Designing a minibinder for a Dielma fastidiosa regulator

The target is a transcriptional regulator of the BlaI/MecI/CopY family from Dielma fastidiosa. Its binding site spans helices and neighbouring loops, where small and hydrophobic side chains lie among lysines and polar groups. All structures here are computed, and every outcome comes from comparing predicted interfaces, with nothing measured.

Target sequence: MTTIKRLPSAELNIMLVLWKTDKPVTAAYVMNQLKESQQKQLAITSVLTLLTRLSEKGFVEIDKSAKANLYSVLISEAEYSSLESKSVLEKFYGNSLTSLVSSLVNDEAISKQDINDLRDYLNNLHEED

Starting binder, 94 residues: SPRLPPRELRAKAERLIAEYGRRARALLEALAAVPGVRPRDRDFFEQVVPTIEGLIPTPDPDNQSSVDFFESVTEEGFAFLDRFLARLRREAAQ

Predicted structure:
Amino acid sequence: MTTIKRLPSAELNIMLVLWKTDKPVTAAYVMNQLKESQQKQLAITSVLTLLTRLSEKGFVEIDKSAKANLYSVLISEAEYSSLESKSVLEKFYGNSLTSLVSSLVNDEAISKQDINDLRDYLNNLHEED
Amino acid sequence: SPRLPPRELRAKAERLIAEYGRRARALLEALAAVPGVRPRDRDFFEQVVPTIEGLIPTPDPDNQSSVDFFESVTEEGFAFLDRFLARLRREAAQ
Repeated sequence: MTTIKRLPSAELNIMLVLWKTDKPVTAAYVMNQLKESQQKQLAITSVLTLLTRLSEKGFVEIDKSAKANLYSVLISEAEYSSLESKSVLEKFYGNSLTSLVSSLVNDEAISKQDINDLRDYLNNLHEED
Repeated sequence: SPRLPPRELRAKAERLIAEYGRRARALLEALAAVPGVRPRDRDFFEQVVPTIEGLIPTPDPDNQSSVDFFESVTEEGFAFLDRFLARLRREAAQ
């Protein structure tokens, strides 16, 4: 499976801050934004740990050329959202989109036209499968 | 912290700044003396001081809340670094 791993909430909250930036930022900047926008006062060491984990997962690049490290985004919000949606489908229905559609049909939550539209859409997303 | 007259608040801010500089230098020198520190641990340790400085570059000696915040952040950061250094020394001694 070539799915991106879902981020724990604490890491995702940091990415939400970083996705709003257009330039590399310091850990202090991230801490201030978490406090201002989310009212989360994390310890310095917690933010540094989370940023390191994000770098190890390929979400963040660390520039160590200055006294304070600068952090920038490697995986955009759009890229993450797209990969997360694919991972959710695979997780809930064991990589069987037919099981998902069958469940919706059995609940009478969708019409036959919706089923056909969904099937066509999913087949176009069915890259190598 | 109790509210201080302006003259005493300024004197406290000056002492905190001087102590911060001395402690930061001493901790970084102590880290440099520990053999076998993994690059990841060294990088992590060395980022605490720049992060404190990014949070509060200089306390405003005329603002009690600014001085209190600087004191709180530096105490938290240095307490962590003391514990982290002690752990690294124990690991180096094994």

The starting binder uses mainly its second helix. Its F44, T51, I52 and L55 make nonpolar contacts, Q47 hydrogen bonds to the target loop at K67 and N69, and salt bridges lie around the edges. Each design is compared with the reference, the best design up to that point, beginning with this one.

What happens when F44T, P50W and T51F are made together? Predicted affinity decreases sharply, and the binder has no reliable placement. In the reference, F44 lies against target T45, L48 and T49, P50 against target K67 and A68, and T51 against target A27, A28 and I44. The new aromatic rings may crowd the interface, but no single substitution can be blamed.

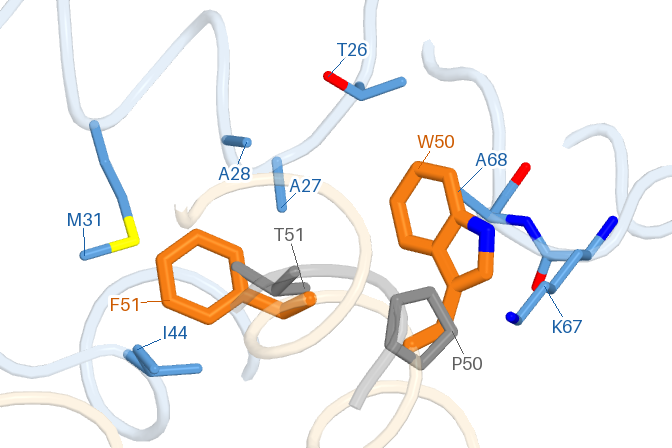
T51F and P50W overlaid on the reference pose near target A27, A28, I44, K67 and A68, with old side chains gray, new ones orange and target residues blue. Throughout, dashed lines are the polar contacts of just the one model drawn; the discussion ignores those that don't recur across predictions.

What does G77A do in the binder's third helix? The modelled interface improves, and this design becomes the reference. Neither residue touches the target consistently, so contacts do not explain the gain. Alanine generally suits a helix better than glycine, which may contribute.

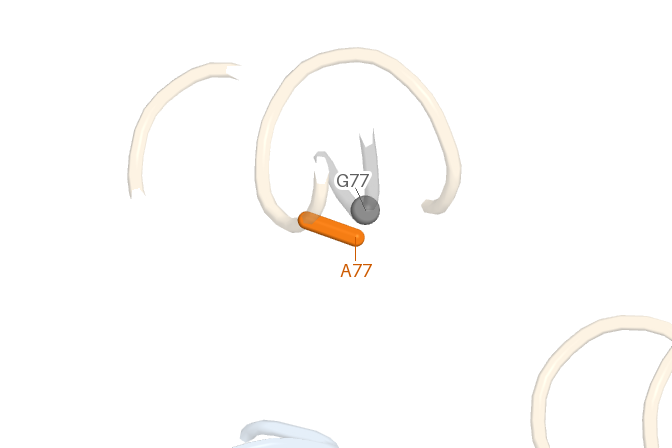
G77A, with no target residue near enough to show.

How does the binder respond to P59V in a loop? The result is a large predicted gain, and the substitution is kept. Position 59 makes no lasting target contact with either residue. Nearby, however, binder T58 now touches and hydrogen bonds to target N32, and binder S65 hydrogen bonds to target K35, while binder F44 leaves target T49. Removing proline's backbone constraint may let this region settle against the target.

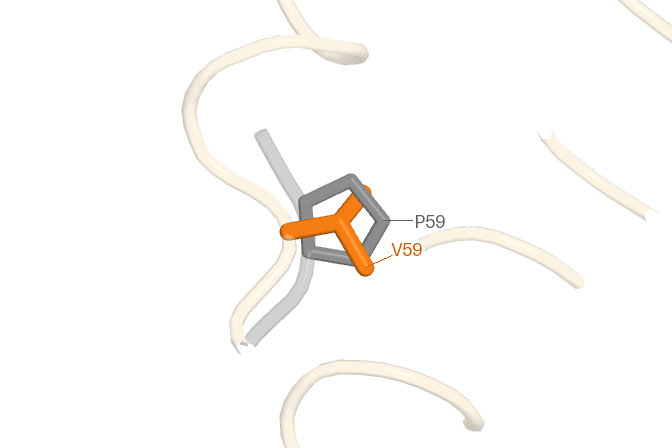
P59V, with the old binder overlaid on the new pose and no target residue in range.

What is the effect of E76F? The modelled interface deteriorates badly, leaving no dependable pose. Binder E76, on the third helix, rests against target A43. Phenylalanine removes its charge and adds a rigid ring, but that contact alone does not show which change matters.

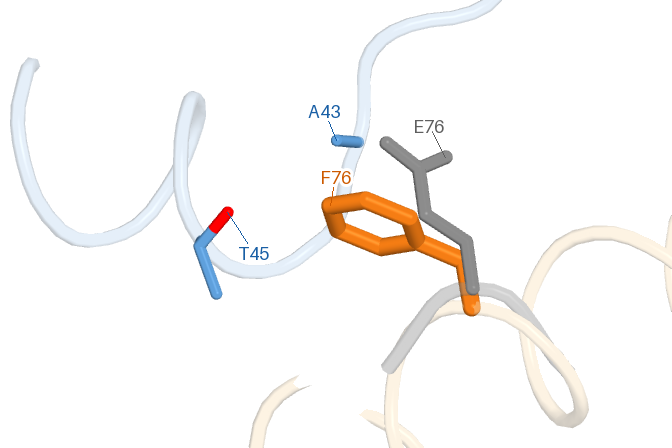
E76F overlaid on the reference pose beside target A43 and T45.

How does F69T fare on the same helix? It brings a large predicted loss. Binder F69 lies across target M31, K35 and Q41, whereas threonine loses hold of them, probably because it is too short. The second helix also rearranges its contacts, with binder Q47 losing target L48 and its hydrogen bond to the target K67 backbone.

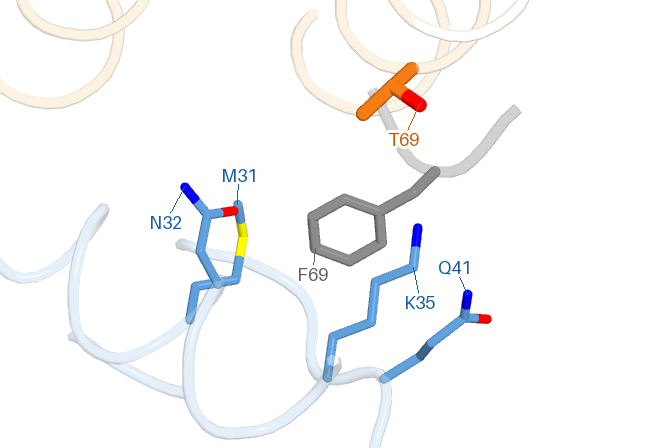
F69T with target M31, N32, K35 and Q41.

And what about F69Y? Predicted affinity is essentially unchanged, and the reference stays. Tyrosine keeps target K35 and Q41 but loses M31. Hydrogen bonds from binder T58, S65 and S72 disappear, while binder D43 gains a salt bridge to target K64. Set beside threonine, this suggests that a large ring is the useful feature.

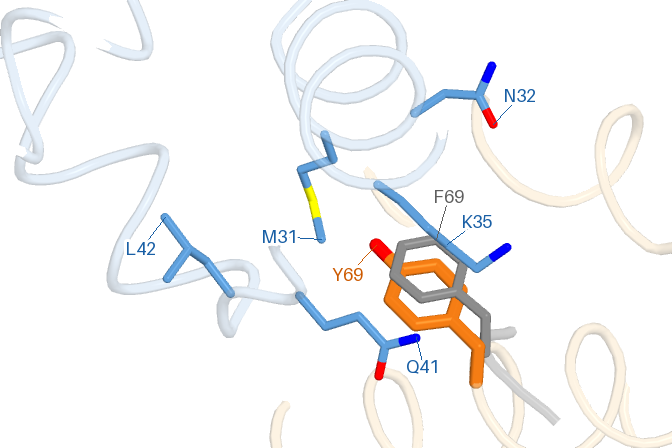
F69Y with target M31, N32, K35, Q41 and L42.

What follows from combining P50Y, G54V and D60N? Predicted affinity increases, and all three enter the reference. Y50 meets target K67 and A68, as proline did. Where G54 only grazed target A28, valine rests against target T26 and A28. Loop position 60 stays clear of the target. Binder V48 also gains target I44, while binder T58 loses its packing with target N32. Fuller coverage by the second helix is plausible, but this design cannot divide the credit.

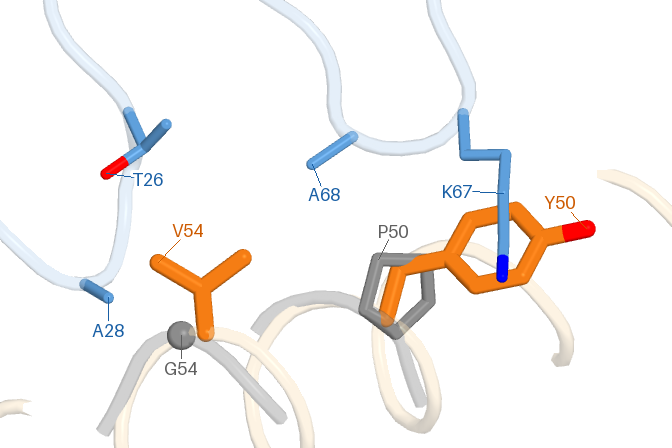
P50Y and G54V with target T26, A28, K67 and A68.

What do E76R, A77V and F80A do as a group? Predicted affinity falls steeply, and no trustworthy pose remains. In the reference, these third-helix positions meet target A43, I44 and T45 respectively. The design reverses a charge, enlarges a small side chain and removes a ring, and any of these could be responsible.

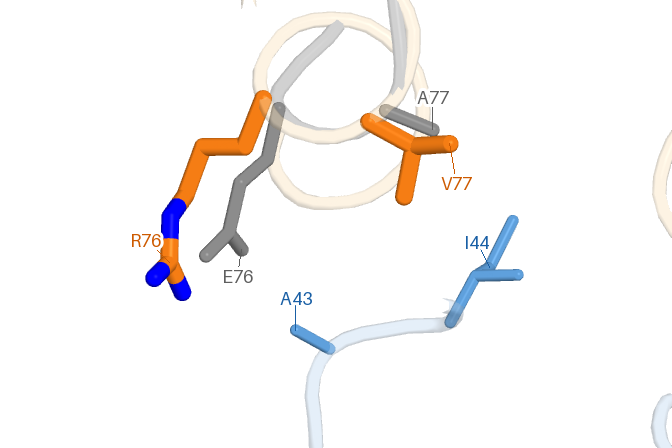
E76R and A77V overlaid on the reference pose by target A43 and I44.

How does A77F behave alone? It causes a large predicted loss, with the binder's position left uncertain. The alanine sits against target I44, and a phenyl ring probably needs more room than this spot offers.

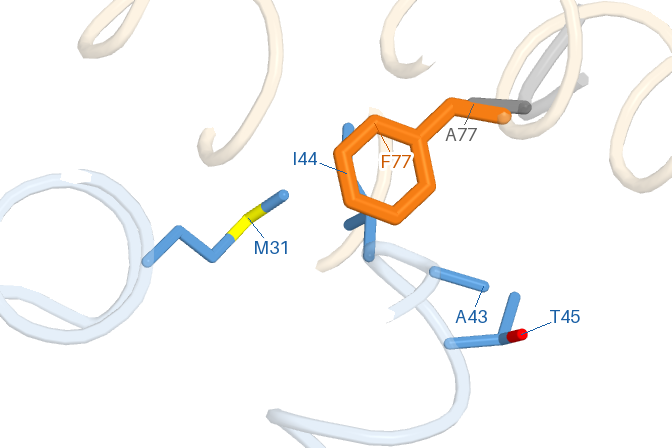
A77F overlaid on the reference pose among target M31, A43, I44 and T45.

What comes of F44S on the second helix? The modelled interface holds about level, so the reference is retained. Serine gives up the ring's contacts with target T45 and L48, which appear dispensable in this setting. A contact can be present without contributing much.

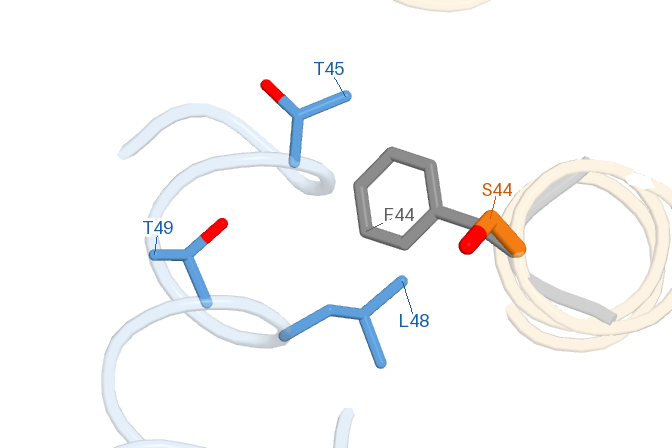
F44S with target T45, L48 and T49.

What if A77G restores the original glycine? Predicted affinity hardly moves, and alanine stays. Glycine only brushes target I44, but binder I52 now reaches that residue and may compensate. Alanine's earlier advantage thus seems to depend on the surrounding design, with either small residue fitting here.

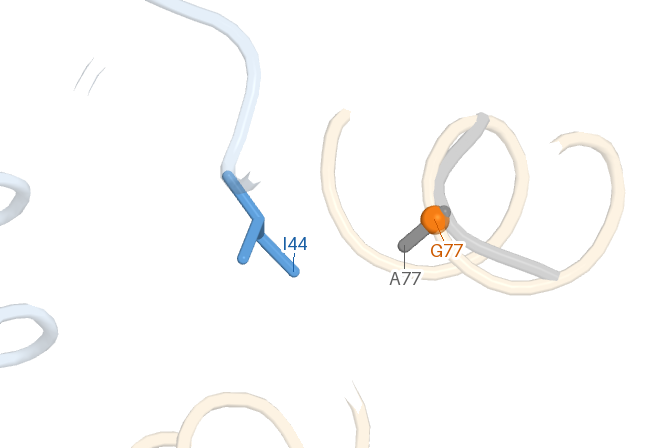
A77G beside target I44.

What does the charge reversal E76K produce? The modelled interface deteriorates severely, and no credible pose is found. Lysine, like glutamate, is long and flexible, so length alone seems insufficient beside target A43. The acidic group may matter, although the reference shows no salt bridge from it to the target.

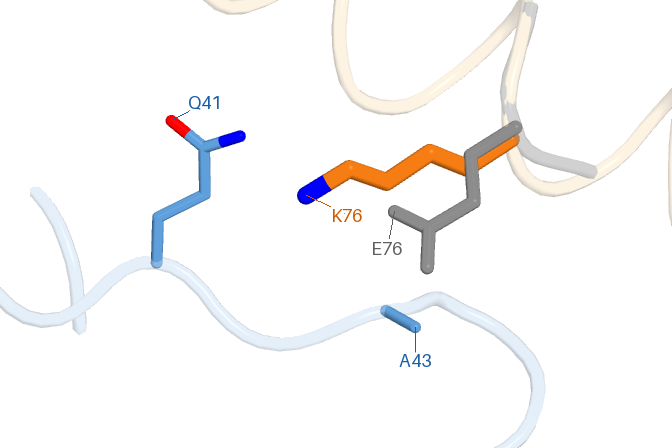
E76K overlaid on the reference pose near target Q41 and A43.

How do Q47R, F69I and E76D perform together? They give a large predicted loss and no settled placement. Binder Q47 had touched target L48 and N69 and hydrogen bonded to the backbone of target K67 and N69. Arginine changes that geometry and brings positive charge near lysines. Meanwhile, isoleucine removes the ring over target M31, and aspartate shortens the side chain at target A43. Their separate effects are unknown.

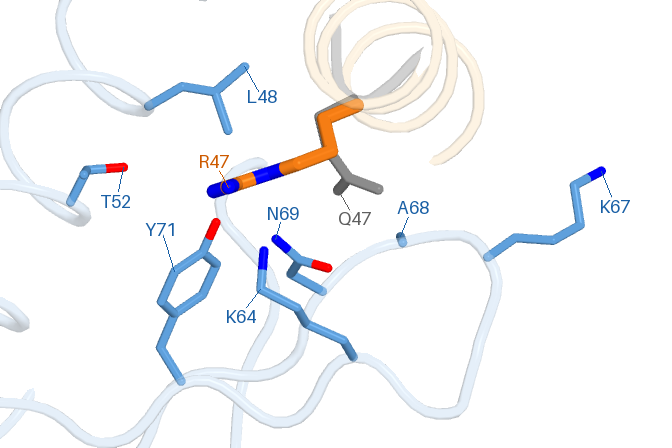
Q47R overlaid on the reference pose near target L48, K64, K67, A68 and N69.

What happens when Y50P puts proline back? Predicted affinity drops substantially. Proline still touches target K67 and A68, but binder Q47 loses target L48 and its bond to the target K67 backbone. Binder F44 also leaves target T45, and new contacts from binder V48 and I52 do not make up the difference. This isolates tyrosine's value in the reference, perhaps from its broader surface or from sparing the helix a proline.

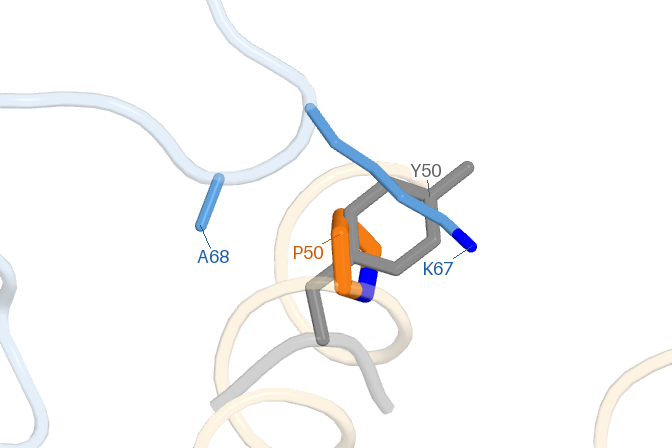
Y50P with target K67 and A68.

What is the result of E76A? Predicted affinity decreases greatly, and the pose becomes unreliable. Since a small residue fares as poorly as phenylalanine and lysine, crowding at target A43 cannot be the whole explanation. Something particular to glutamate seems to be needed, though the contacts do not reveal what.

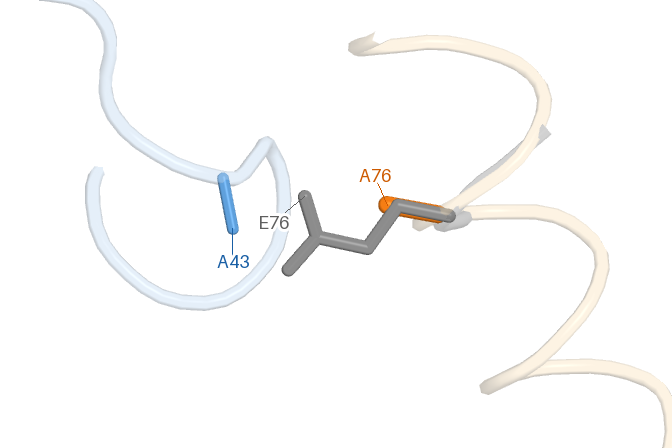
E76A overlaid on the reference pose beside target A43.

How does the set D43G, F44I and F80M compare? There is no clear predicted change, and the reference stands. Glycine drops the salt bridge to target K64, isoleucine leaves target T45 and L48, and binder V48 also loses target L48. Methionine preserves the contact of F80 with target T45. This edge of the interface appears forgiving.

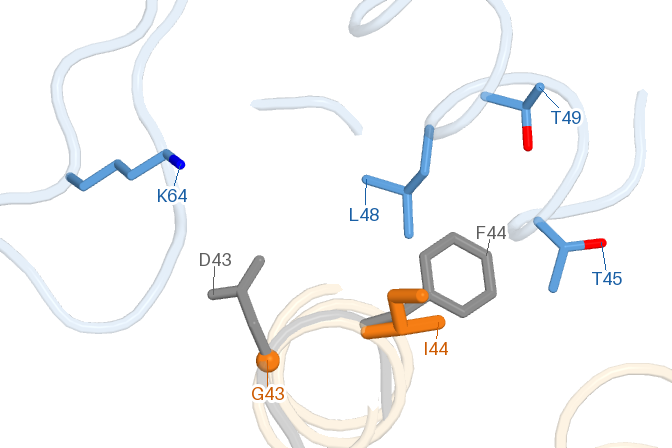
F44I and D43G with target T45, L48, T49 and K64.

What does T58N do at the end of the second helix? Predicted affinity stays about the same, and threonine is kept. Asparagine loses the hydrogen bond to target N32 and only skims target A28 and N32, while binder V54 slips off target T26. That hydrogen bond therefore seems not to be essential.

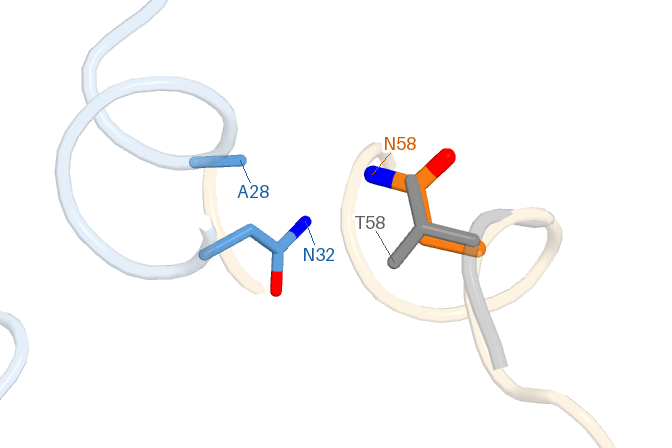
T58N with target A28 and N32.

The best design overall carries P50Y, G54V, P59V, D60N and G77A. Its interface is predicted with confidence, and its computed affinity is far higher than that of the start.

Final sequence: SPRLPPRELRAKAERLIAEYGRRARALLEALAAVPGVRPRDRDFFEQVVYTIEVLIPTVNPDNQSSVDFFESVTEEAFAFLDRFLARLRREAAQ

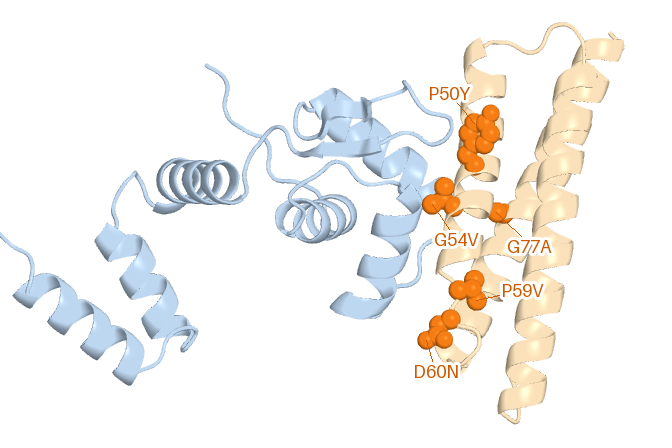
The final complex, with the target pale blue, the binder pale orange and side chains that differ from the start as orange spheres.

For this target, the predictions favor two binder helices gathered around target A28, M31 and I44. On the second helix, they favor tyrosine at 50 against target K67 and A68. The best design also has Q47 bonding to that loop's backbone and T51, V54 and L55 covering the patch around target A28, although these were never tested singly. On the third helix, they favor an aromatic ring at 69 over target K35 and Q41, glutamate at 76 beside target A43, and alanine or glycine at 77 against target I44. Binder positions 43, 44 and 58 appear more tolerant, and methionine can serve at 80, at least in combination. The predictions argue against proline at 50 or 59, a short side chain such as threonine at 69, a bulky one at 77, and replacing E76.